# Interface replacements in an antibody Fv against a DUF433 protein

## The starting design

The starting design was an antibody Fv modelled against a DUF433 domain-containing protein from Haloferacales. Every structure and every statement about binding here came from computation, not experiment.

Target sequence: MSVTIPVVSTPNVLGGKPRVEGTRVGVHQVGSLVREHDWSTAAVAEEFGLTADEIDAAIEYYESNPDEMEAIAAEADATRDRLTDVSRAP

Starting design: VH: EVQLVQSGAEVKKPGASVKVSCKASGYTFTGYTMHWVRQAPGQGLEWIGGIGLRNGRAFYRRKFQGRVTMTADTSTSTVYMELSSLRSEDTAVYYCARGMIGSLDFDYWGQGTLVTVSS VL: DVQVTQSPSSLSASVGDRVTITCRSSESLYDDFYNNEFSWYLHKPGKAPQLLIYEISTRASGVPDRFSGSGSGTDFTLTISSLQPEDFATYYCQQGWGRTLTFGQGTKVEIK

In silico complex, binder last:
């Protein structure tokens, strides 16, 4: 038995954000669904066709890296606000 | 090496159903999603829906909900799309297309299947 | 559904011309639940569509470097720096939001 951590970060995939290896499913995405939106890990696994180990690794990364997760969320919110103001401001 | 080979052309009457197949080879079938996109004569591309090949879960564009069913047979690496209650505006070339899990882009496409609906 | 509007609907150009095609999305592409993406395809009659650009600006395998993609805000562009004879085709942008995929209506690039 060996521990494989199927979380990778690659420039040019999700802007270098951490993701499940071999997919474009982000760690922040998984962590938000489970921790902020009360999805079960089984529901997330079924939704994206991922294994329990892949979801567990993503959740472990999410919880072990709260400052990075907050920065990802804040960057996305700020970018959404800027892009909306330029193109679709009410 | 990656190939998506679709079933042959079909001619149907209004009200009938059609089932188009897409056989995959050259890669690990269950590692991807399969999508269906159509193009009616003189029209652009229109996404119909997709199916996750690890879990068999299908998801459809709302316009087609209730008329379309997507299934997969992992033992033959084949995906099926069945469209029911056919109308003349369903006349189109139907493509299967592969995407990575979590991705919304399609790197390999089948050759297309012409479905003609006429009285 | 998120709307994507492609322009122009057609253009005439000569070999060697620089061509720019634009798509505008009606919604922001940022979401916590699903990844959002923007891609470009080339489609010739009687052939399957071919992926050119994915993730806004990344060229697909085997795509010549005269094809480039960019995006800012809800505006995205495909540029062909020097049009070649094999580039006369219809081009489609595609965006995904959640699980819904939307293609632009297409831009037909014809020989002048």
């Amino acid at each position: 038995m060996s521990v494989t951590i199927p979380v990778v970060s690659t420039p040019n995939v999700l802007g270098g954000k951490p993701r499940v290896e071999g997919t474009r499913v982000g760690v922040h995405q998984v962590g938000s669904l489970v921790r902020e939106h009360d999805w079960s890990t089984a529901a997330v696994a079924e939704e994206f066709g991922l294994t329990a180990d892949e979801i567990d690794a993503a959740i472990e990364y999410y919880e072990s890296n709260p400052d990075e997760m907050e920065a990802i969320a804040a960057e996305a919110d700020a970018t959404r606000d800027r892009l909306t103001d330029v193109s679709r401001a009410p | 090496e990656v190939q998506l080979v679709q079933s042959g052309a079909e001619v149907k009457k209004p009200g009938a159903s059609v089932k188009v197949s897409c056989k995959a080879s050259g890669y690990t079938f269950t590692g991807y999603t399969m999508h269906w996109v159509r193009q009616a004569p003189g029209q652009g591309l229109e996404w119909i829906g997709g199916i996750g090949l690890r879990n068999g879960r299908a998801f459809y564009r709302r316009k087609f909900q209730g008329r379309v069913t997507m299934t997969a047979d992992t033992s033959t690496s084949t995906v099926y799309m069945e469209l029911s209650s056919l109308r003349s505006e369903d006349t189109a070339v139907y493509y299967c297309a592969r995407g990575m899990i979590g991705s919304l882009d399609f790197d390999y496409w089948g050759q297309g299947t012409l479905v003609t609906v006429s009285s | 559904d998120v709307q994507v509007t492609q322009s122009p609907s057609s253009l005439s150009a000569s070999v060697g011309d620089r061509v720019t095609i634009t798509c505008r999305s009606s919604e922001s592409l940022y979401d916590d639940f699903y990844n959002n993406e923007f891609s470009w395809y080339l489609h010739k009659p009687g052939k399957a569509p071919q992926l050119l650009i994915y993730e806004i600006s990344t060229r697909a395998s085997g795509v010549p470097d005269r094809f480039s993609g960019s995006g800012s805000g809800t505006d995205f562009t495909l540029t062909i720096s020097s049009l070649q004879p094999e580039d006369f085709a219809t081009y489609y942008c595609q965006q995904g939001w959640g699980r819904t995929l939307t293609f632009g209506q297409g831009t037909k690039v014809e020989i002048k």

Numbering is sequential along each chain, and binder residues are marked VH or VL.

CDR-H3 lay against the target loop carrying T23 and R24, where VH I101 made a backbone hydrogen bond and VL E55 a salt bridge to the arginine. In CDR-H2, VH R54 paired with target E54. CDR-L1 lay across helices, with VL F33 against target L33 and H37, and VL Y30 against target T79, R80 and L83. VL Y34 and VL R99 both engaged target E47.

Each mutant was compared with its parent, the best design up to that point.

## CDR-L1 and the surrounding loops

VL F33Y + R99Y weakened the modelled interaction. No reliable pose emerged, so the cause was uncertain, but the pair added a hydroxyl to the ring lying on target L33 and removed the charge facing target E47.

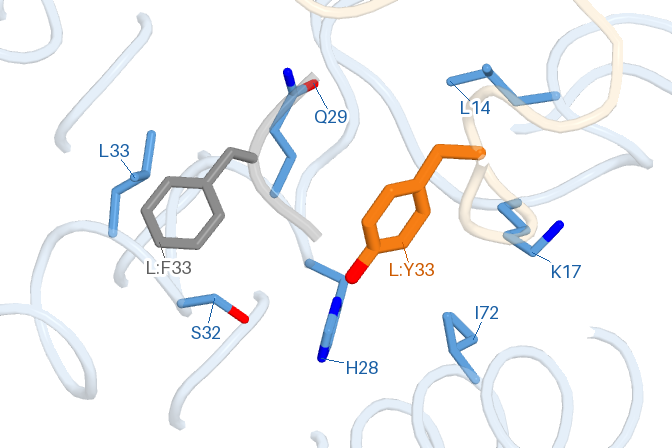
VL F33Y overlaid on the parent's pose near target Q29, S32 and L33, with the old side chain gray, the new one orange and target residues blue. These views use one predicted model apiece and draw its polar contacts as dashes; a bond that most other predictions lack is treated as absent in the text.

With VH G52N + VL N35L, the modelled interaction became much stronger. VH N52 hydrogen-bonded to the backbone of target F48, where glycine had made no lasting contact, while VL L35 gave up a hydrogen bond to the backbone of target R24. VL F33 gained contact with target W39, and VL Y30 left target T79 and L83. The new hydrogen bond may have anchored CDR-H2, although neither replacement was tested alone. This mutant became the parent.

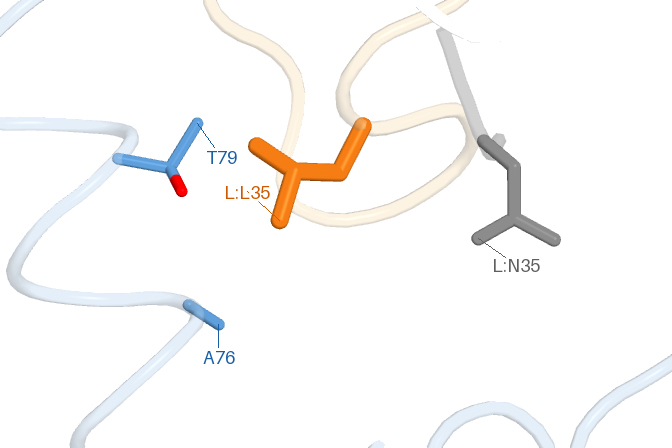
VL N35L near target A76 and T79, with the old binder overlaid on the new pose.

VH S103E + VL F33H made the modelled interaction much weaker and left the pose unresolved. In the parent, VH S103 hydrogen-bonded to target R24, and VL F33 lay against target L33, W39 and E47. Histidine may have been too polar for that largely hydrophobic patch, or glutamate too long for the serine's place.

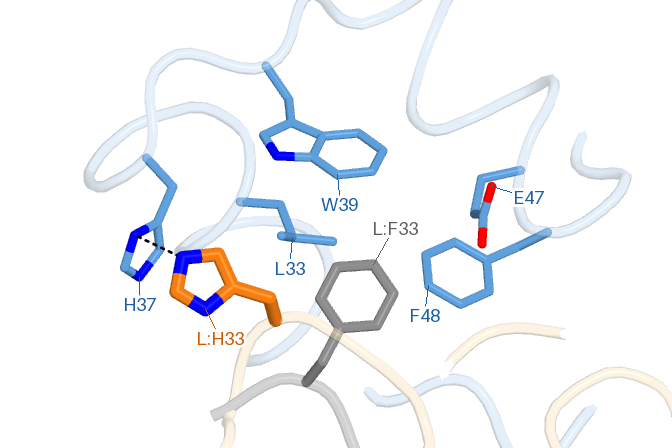
VL F33H beside target L33, H37 and W39.

## CDR-H3 and the contacts around target R24

VH S103Q + VL R99N gave a weaker modelled interaction. Glutamine still rested on target R24 but lacked the serine's hydrogen bond, and the short, neutral asparagine lost the salt bridge to target E47. VL Y54 also lost its hydrogen bond to the backbone of target N12. Together, these polar losses plausibly explained the decline.

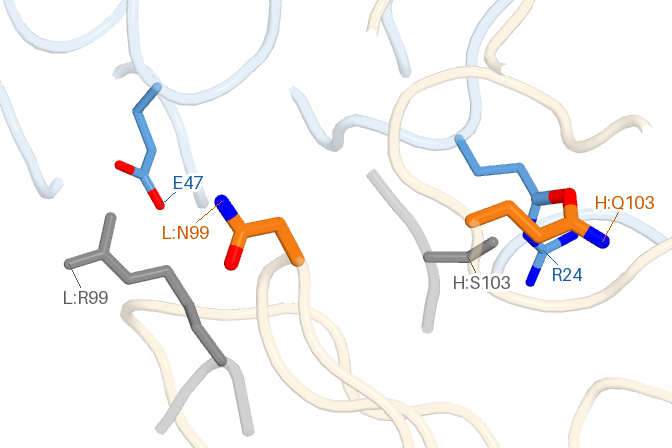
VH S103Q + VL R99N with target R24 and E47.

After VH I101P + S103Y, the modelled interaction was much weaker. Both original residues had contacted the target's T23–R24 segment. Two new rings might have fitted poorly there, but without a dependable pose their effects could not be separated.

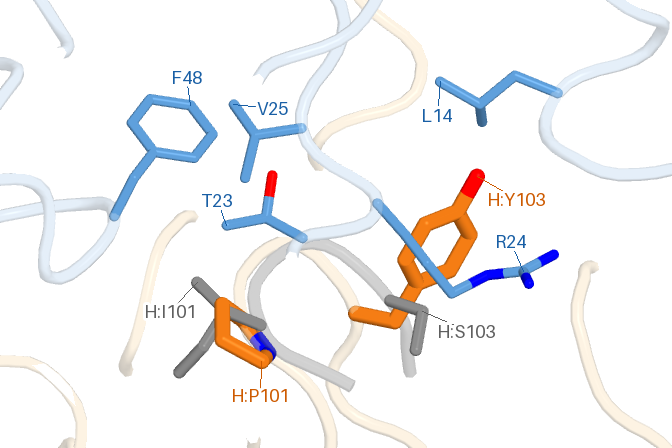
VH I101P + S103Y near target T23, R24 and V25.

VH R54H + VL S28I + VL L35S + VL Y54V greatly weakened the modelled interaction, and the Fv could not be placed reliably. In the parent, VH R54 had paired with target E54, VL S28 had hydrogen-bonded to the backbone of target L83, and the framework residue VL Y54 had contacted target N12 and R24. The new side chains probably could not reproduce those contacts.

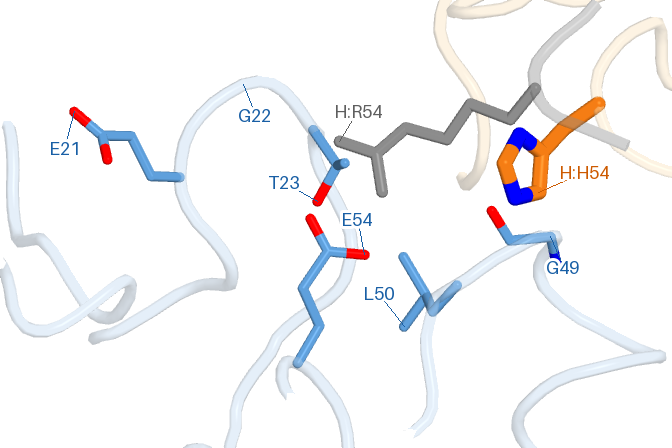
VH R54H near target G49, L50 and E54.

VH I101Q + VL Y34R left the modelled interaction much weaker, with no settled pose. Glutamine put a polar group where isoleucine had rested on target T23. Arginine offered a charge complementary to target E47, but removed the tyrosine that had bonded to it and lain against target F48. Either replacement could have been responsible.

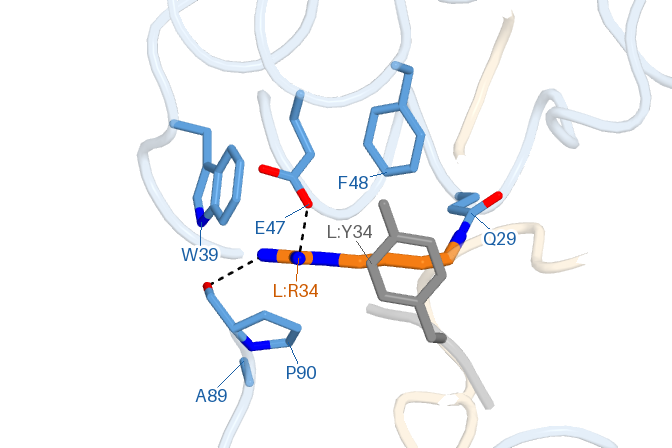
VL Y34R near target W39, E47 and F48.

VH I101P + VL Y30S strengthened the modelled interaction. Proline kept both the contact with target T23 and the backbone hydrogen bond to target R24, presumably through its carbonyl, since it has no amide hydrogen. VL S30 only grazed target R80, to which the tyrosine had hydrogen-bonded. VH R57 gained a salt bridge to target E46, perhaps offsetting the loss of VL Y34's contacts with target E47 and F48. The tolerance of proline pointed to VH S103Y as the likelier liability in the earlier pairing. This mutant became the parent.

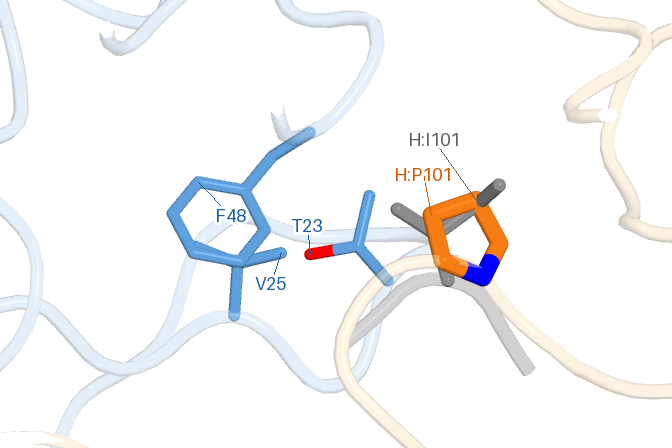
VH I101P beside target T23, V25 and F48.

## CDR-H2, CDR-L3 and the target's E46–E54 stretch

With VH R54N + VL R99H, the modelled interaction became much weaker and the pose uncertain. The two arginines had formed salt bridges to target E54 and E47, respectively, and VH R54 had also hydrogen-bonded to the backbone of target G49. Removing both charges probably suited this acidic surface poorly.

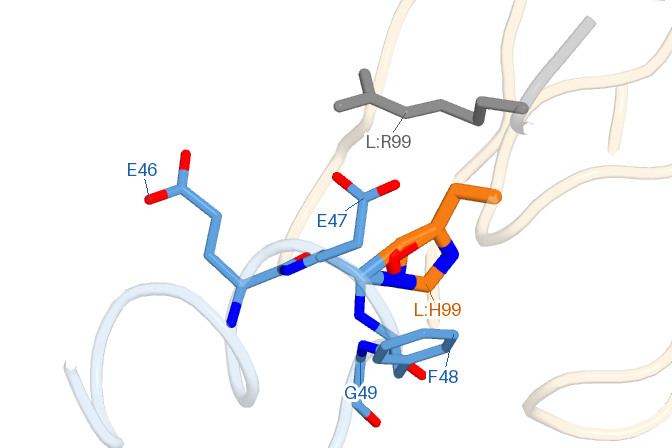
VL R99H near target E46, E47 and F48.

VH N52L + VL R99Y weakened the modelled interaction. Leucine lay against target F48 and G49 without the asparagine's hydrogen bond, and tyrosine touched target E47 without a salt bridge. The pose shifted, and VH R57 lost its salt bridge to target E46. Nonpolar contact and a new backbone hydrogen bond from VL Y34 to target Q29 apparently did not compensate.

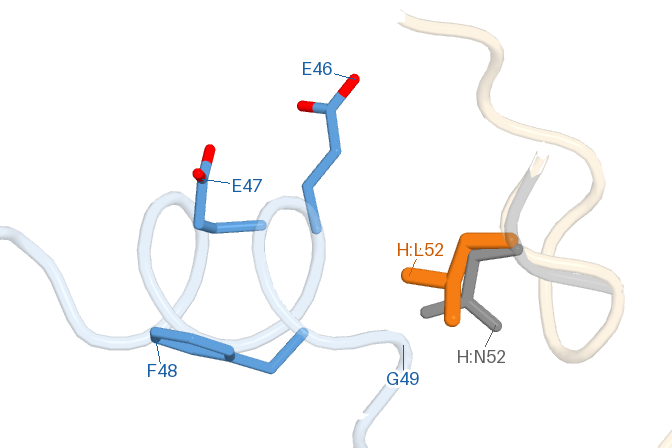
VH N52L beside target F48 and G49.

VH N52F + VH P101I + VH S103N + VL L35G produced a far weaker modelled interaction and no trustworthy pose. Phenylalanine could not supply the side-chain hydrogen bond to target F48, one possible cause among several. VH I101 seemed a less likely cause, having fitted against target T23 in earlier parents.

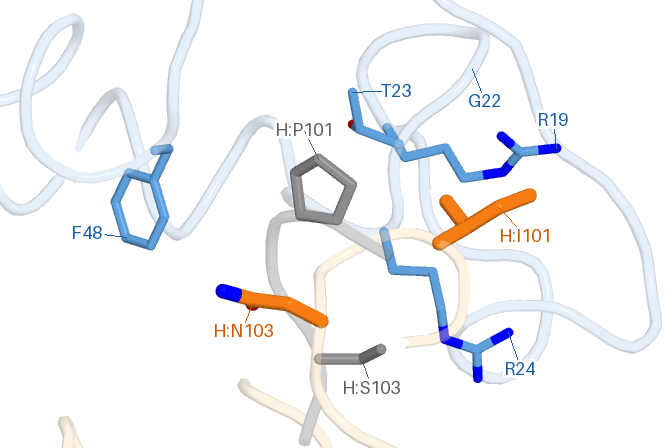
VH P101I + S103N overlaid on the parent's pose near target T23 and R24.

VH R54H + VL D31Q sharply weakened the modelled interaction. VL D31 had only brushed target R80, whereas VH R54 had held target G49 and E54. The shorter, mostly neutral histidine was therefore the likelier cause, though the pose was too uncertain to confirm this.

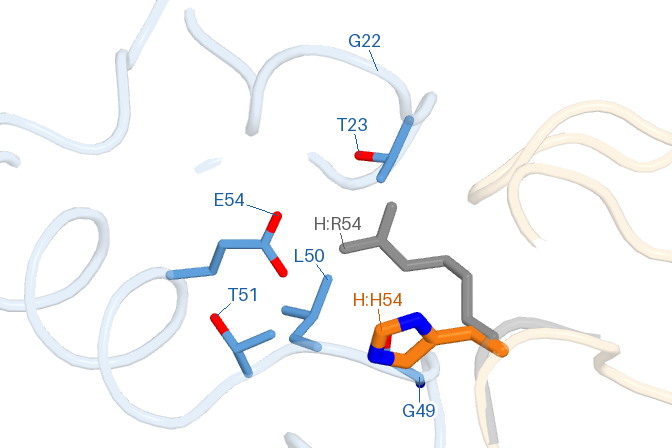
VH R54H overlaid on the parent's pose near target G49 and E54.

For VH R54Y + VH G102L + VL D31G + VL Y54W, the modelled interaction was much weaker, and no clear pose was found. The charge facing target E54 was again removed. Leucine may also have crowded target R24, V25 and F48, which the glycine had just grazed.

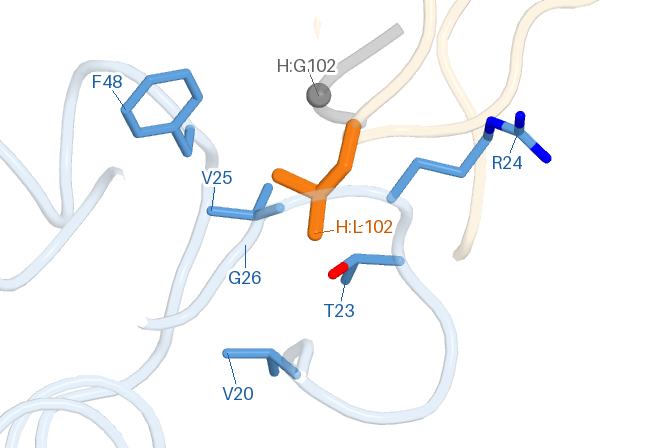
VH G102L overlaid on the parent's pose near target R24, V25 and F48.

VH N52K + VH R57Y + VL D32F + VL R99H made the modelled interaction far weaker. The replaced side chains had supplied hydrogen bonds to target F48 and H37 and salt bridges to target E46 and E47. With so many polar contacts altered and the pose undefined, no single cause could be assigned.

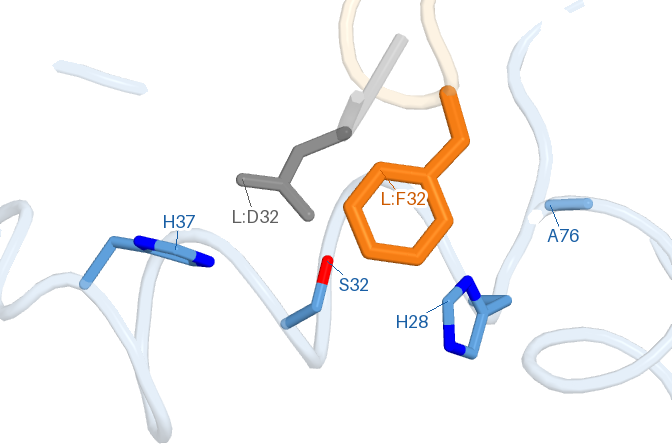
VL D32F near target H28, S32 and H37.

VH N52K + N55T greatly weakened the modelled interaction and yielded no dependable pose. The asparagines had hydrogen-bonded to the backbone of target F48 and E46. Such bonds depend on length and geometry, which lysine and threonine may not have matched, despite lysine's attraction to nearby acids.

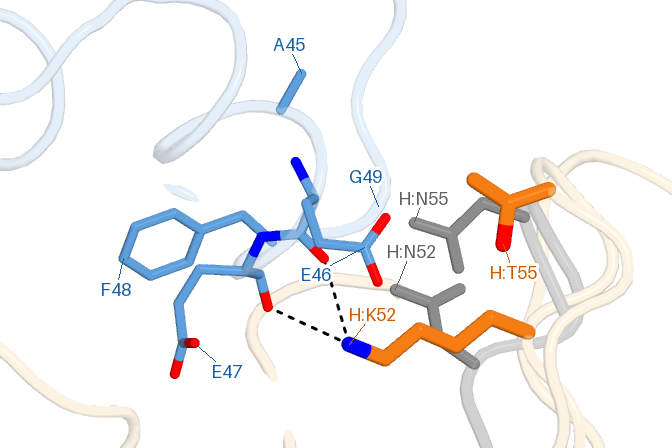
VH N52K + N55T beside target E46, F48 and G49.

## Contacts across CDR-H3 and the light chain

With VH P101I + VL S30Y + VL R99H + VL L101A, the modelled interaction grew stronger. Isoleucine kept the contacts with target T23 and R24, and the restored tyrosine lay against target R80. Histidine exchanged the salt bridge to target E47 for a hydrogen bond, while neither residue at VL 101 made lasting target contact.

The pose shifted, bringing VL D32 against target S32 and VL F33 against target H37. VL Y34 regained its hydrogen bond to target E47, and VH R57 left target E46. Better seating of CDR-L1 may have produced the gain, but no replacement was isolated. All four were carried into the new parent.

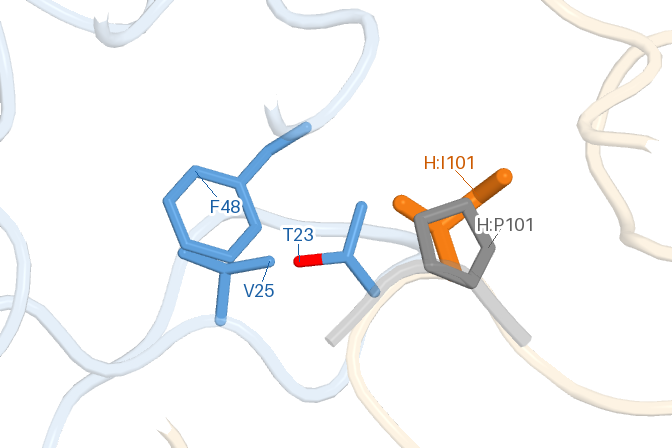
VH P101I beside target T23, V25 and F48.

VH N52T + VH G102R + VL F33M + VL Y54N left the modelled interaction much weaker and the pose unresolved. The set shortened the side chain bonded to target F48 and removed aromatic rings from target L33, H37 and R24. It also put a bulky positive residue near target R24, where crowding or repulsion was plausible.

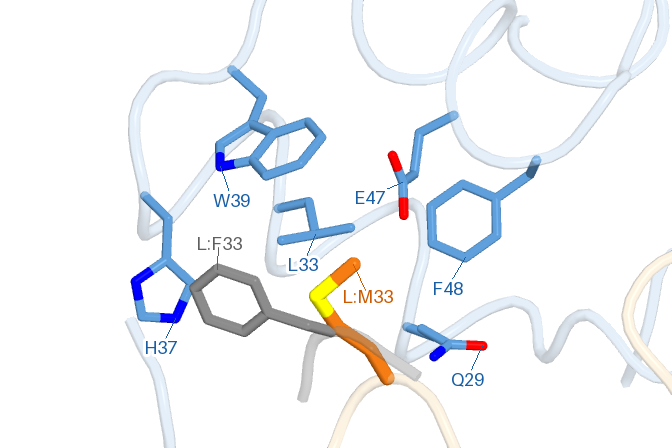
VL F33M near target Q29, L33 and H37.

## The final design

The best design was the mutant made by VH P101I + VL S30Y + VL R99H + VL L101A.

Final sequence: VH: EVQLVQSGAEVKKPGASVKVSCKASGYTFTGYTMHWVRQAPGQGLEWIGGINLRNGRAFYRRKFQGRVTMTADTSTSTVYMELSSLRSEDTAVYYCARGMIGSLDFDYWGQGTLVTVSS VL: DVQVTQSPSSLSASVGDRVTITCRSSESLYDDFYLNEFSWYLHKPGKAPQLLIYEISTRASGVPDRFSGSGSGTDFTLTISSLQPEDFATYYCQQGWGHTATFGQGTKVEIK

Because two of those replacements were reversions, it differed from the start only by VH G52N + VL N35L + VL R99H + VL L101A. Its modelled interaction was much stronger than the starting design's, and its interface was predicted with moderate confidence. In this model, VL L35 rested on target L14, VH D105 paired with target R24, and VH R57 paired with target E47.

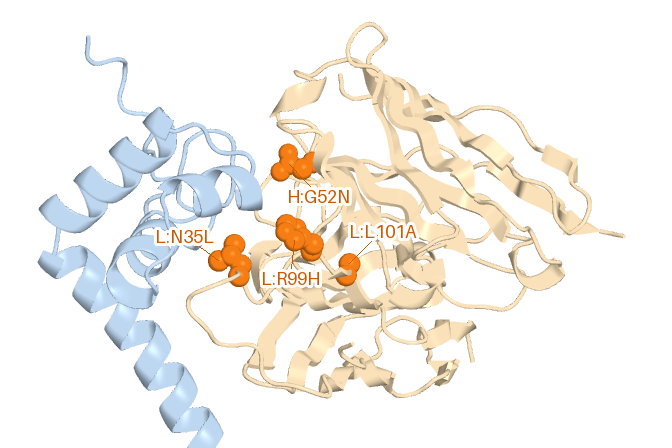
The whole final complex, with the target pale blue, the binder pale orange and side chains that differ from the start as orange spheres.

## What the predictions favored

Along the target's acidic E46–E54 stretch, the predictions favored asparagines at VH 52 and 55 to bond to the backbone, and arginine at VH 54 to reach E54. Target E47 was met by VH R57, VL Y34 and a hydrogen-bond donor at VL 99, either arginine or histidine.

At target T23 and R24, they favored isoleucine or proline at VH 101 with its backbone hydrogen bond intact, followed by the small VH G102 and S103. VL E55 and VH D105 supplied countercharges, and VL Y54 an aromatic surface. Against target L33 and H37, phenylalanine was preferred at VL 33.

The predictions argued against replacing VH R54, VH N52, VL F33 or VL Y54, and against enlarging VH G102 or S103. Every mutant that did so had a weaker modelled interaction, although each carried several replacements, so these preferences remained inferences from recurring patterns.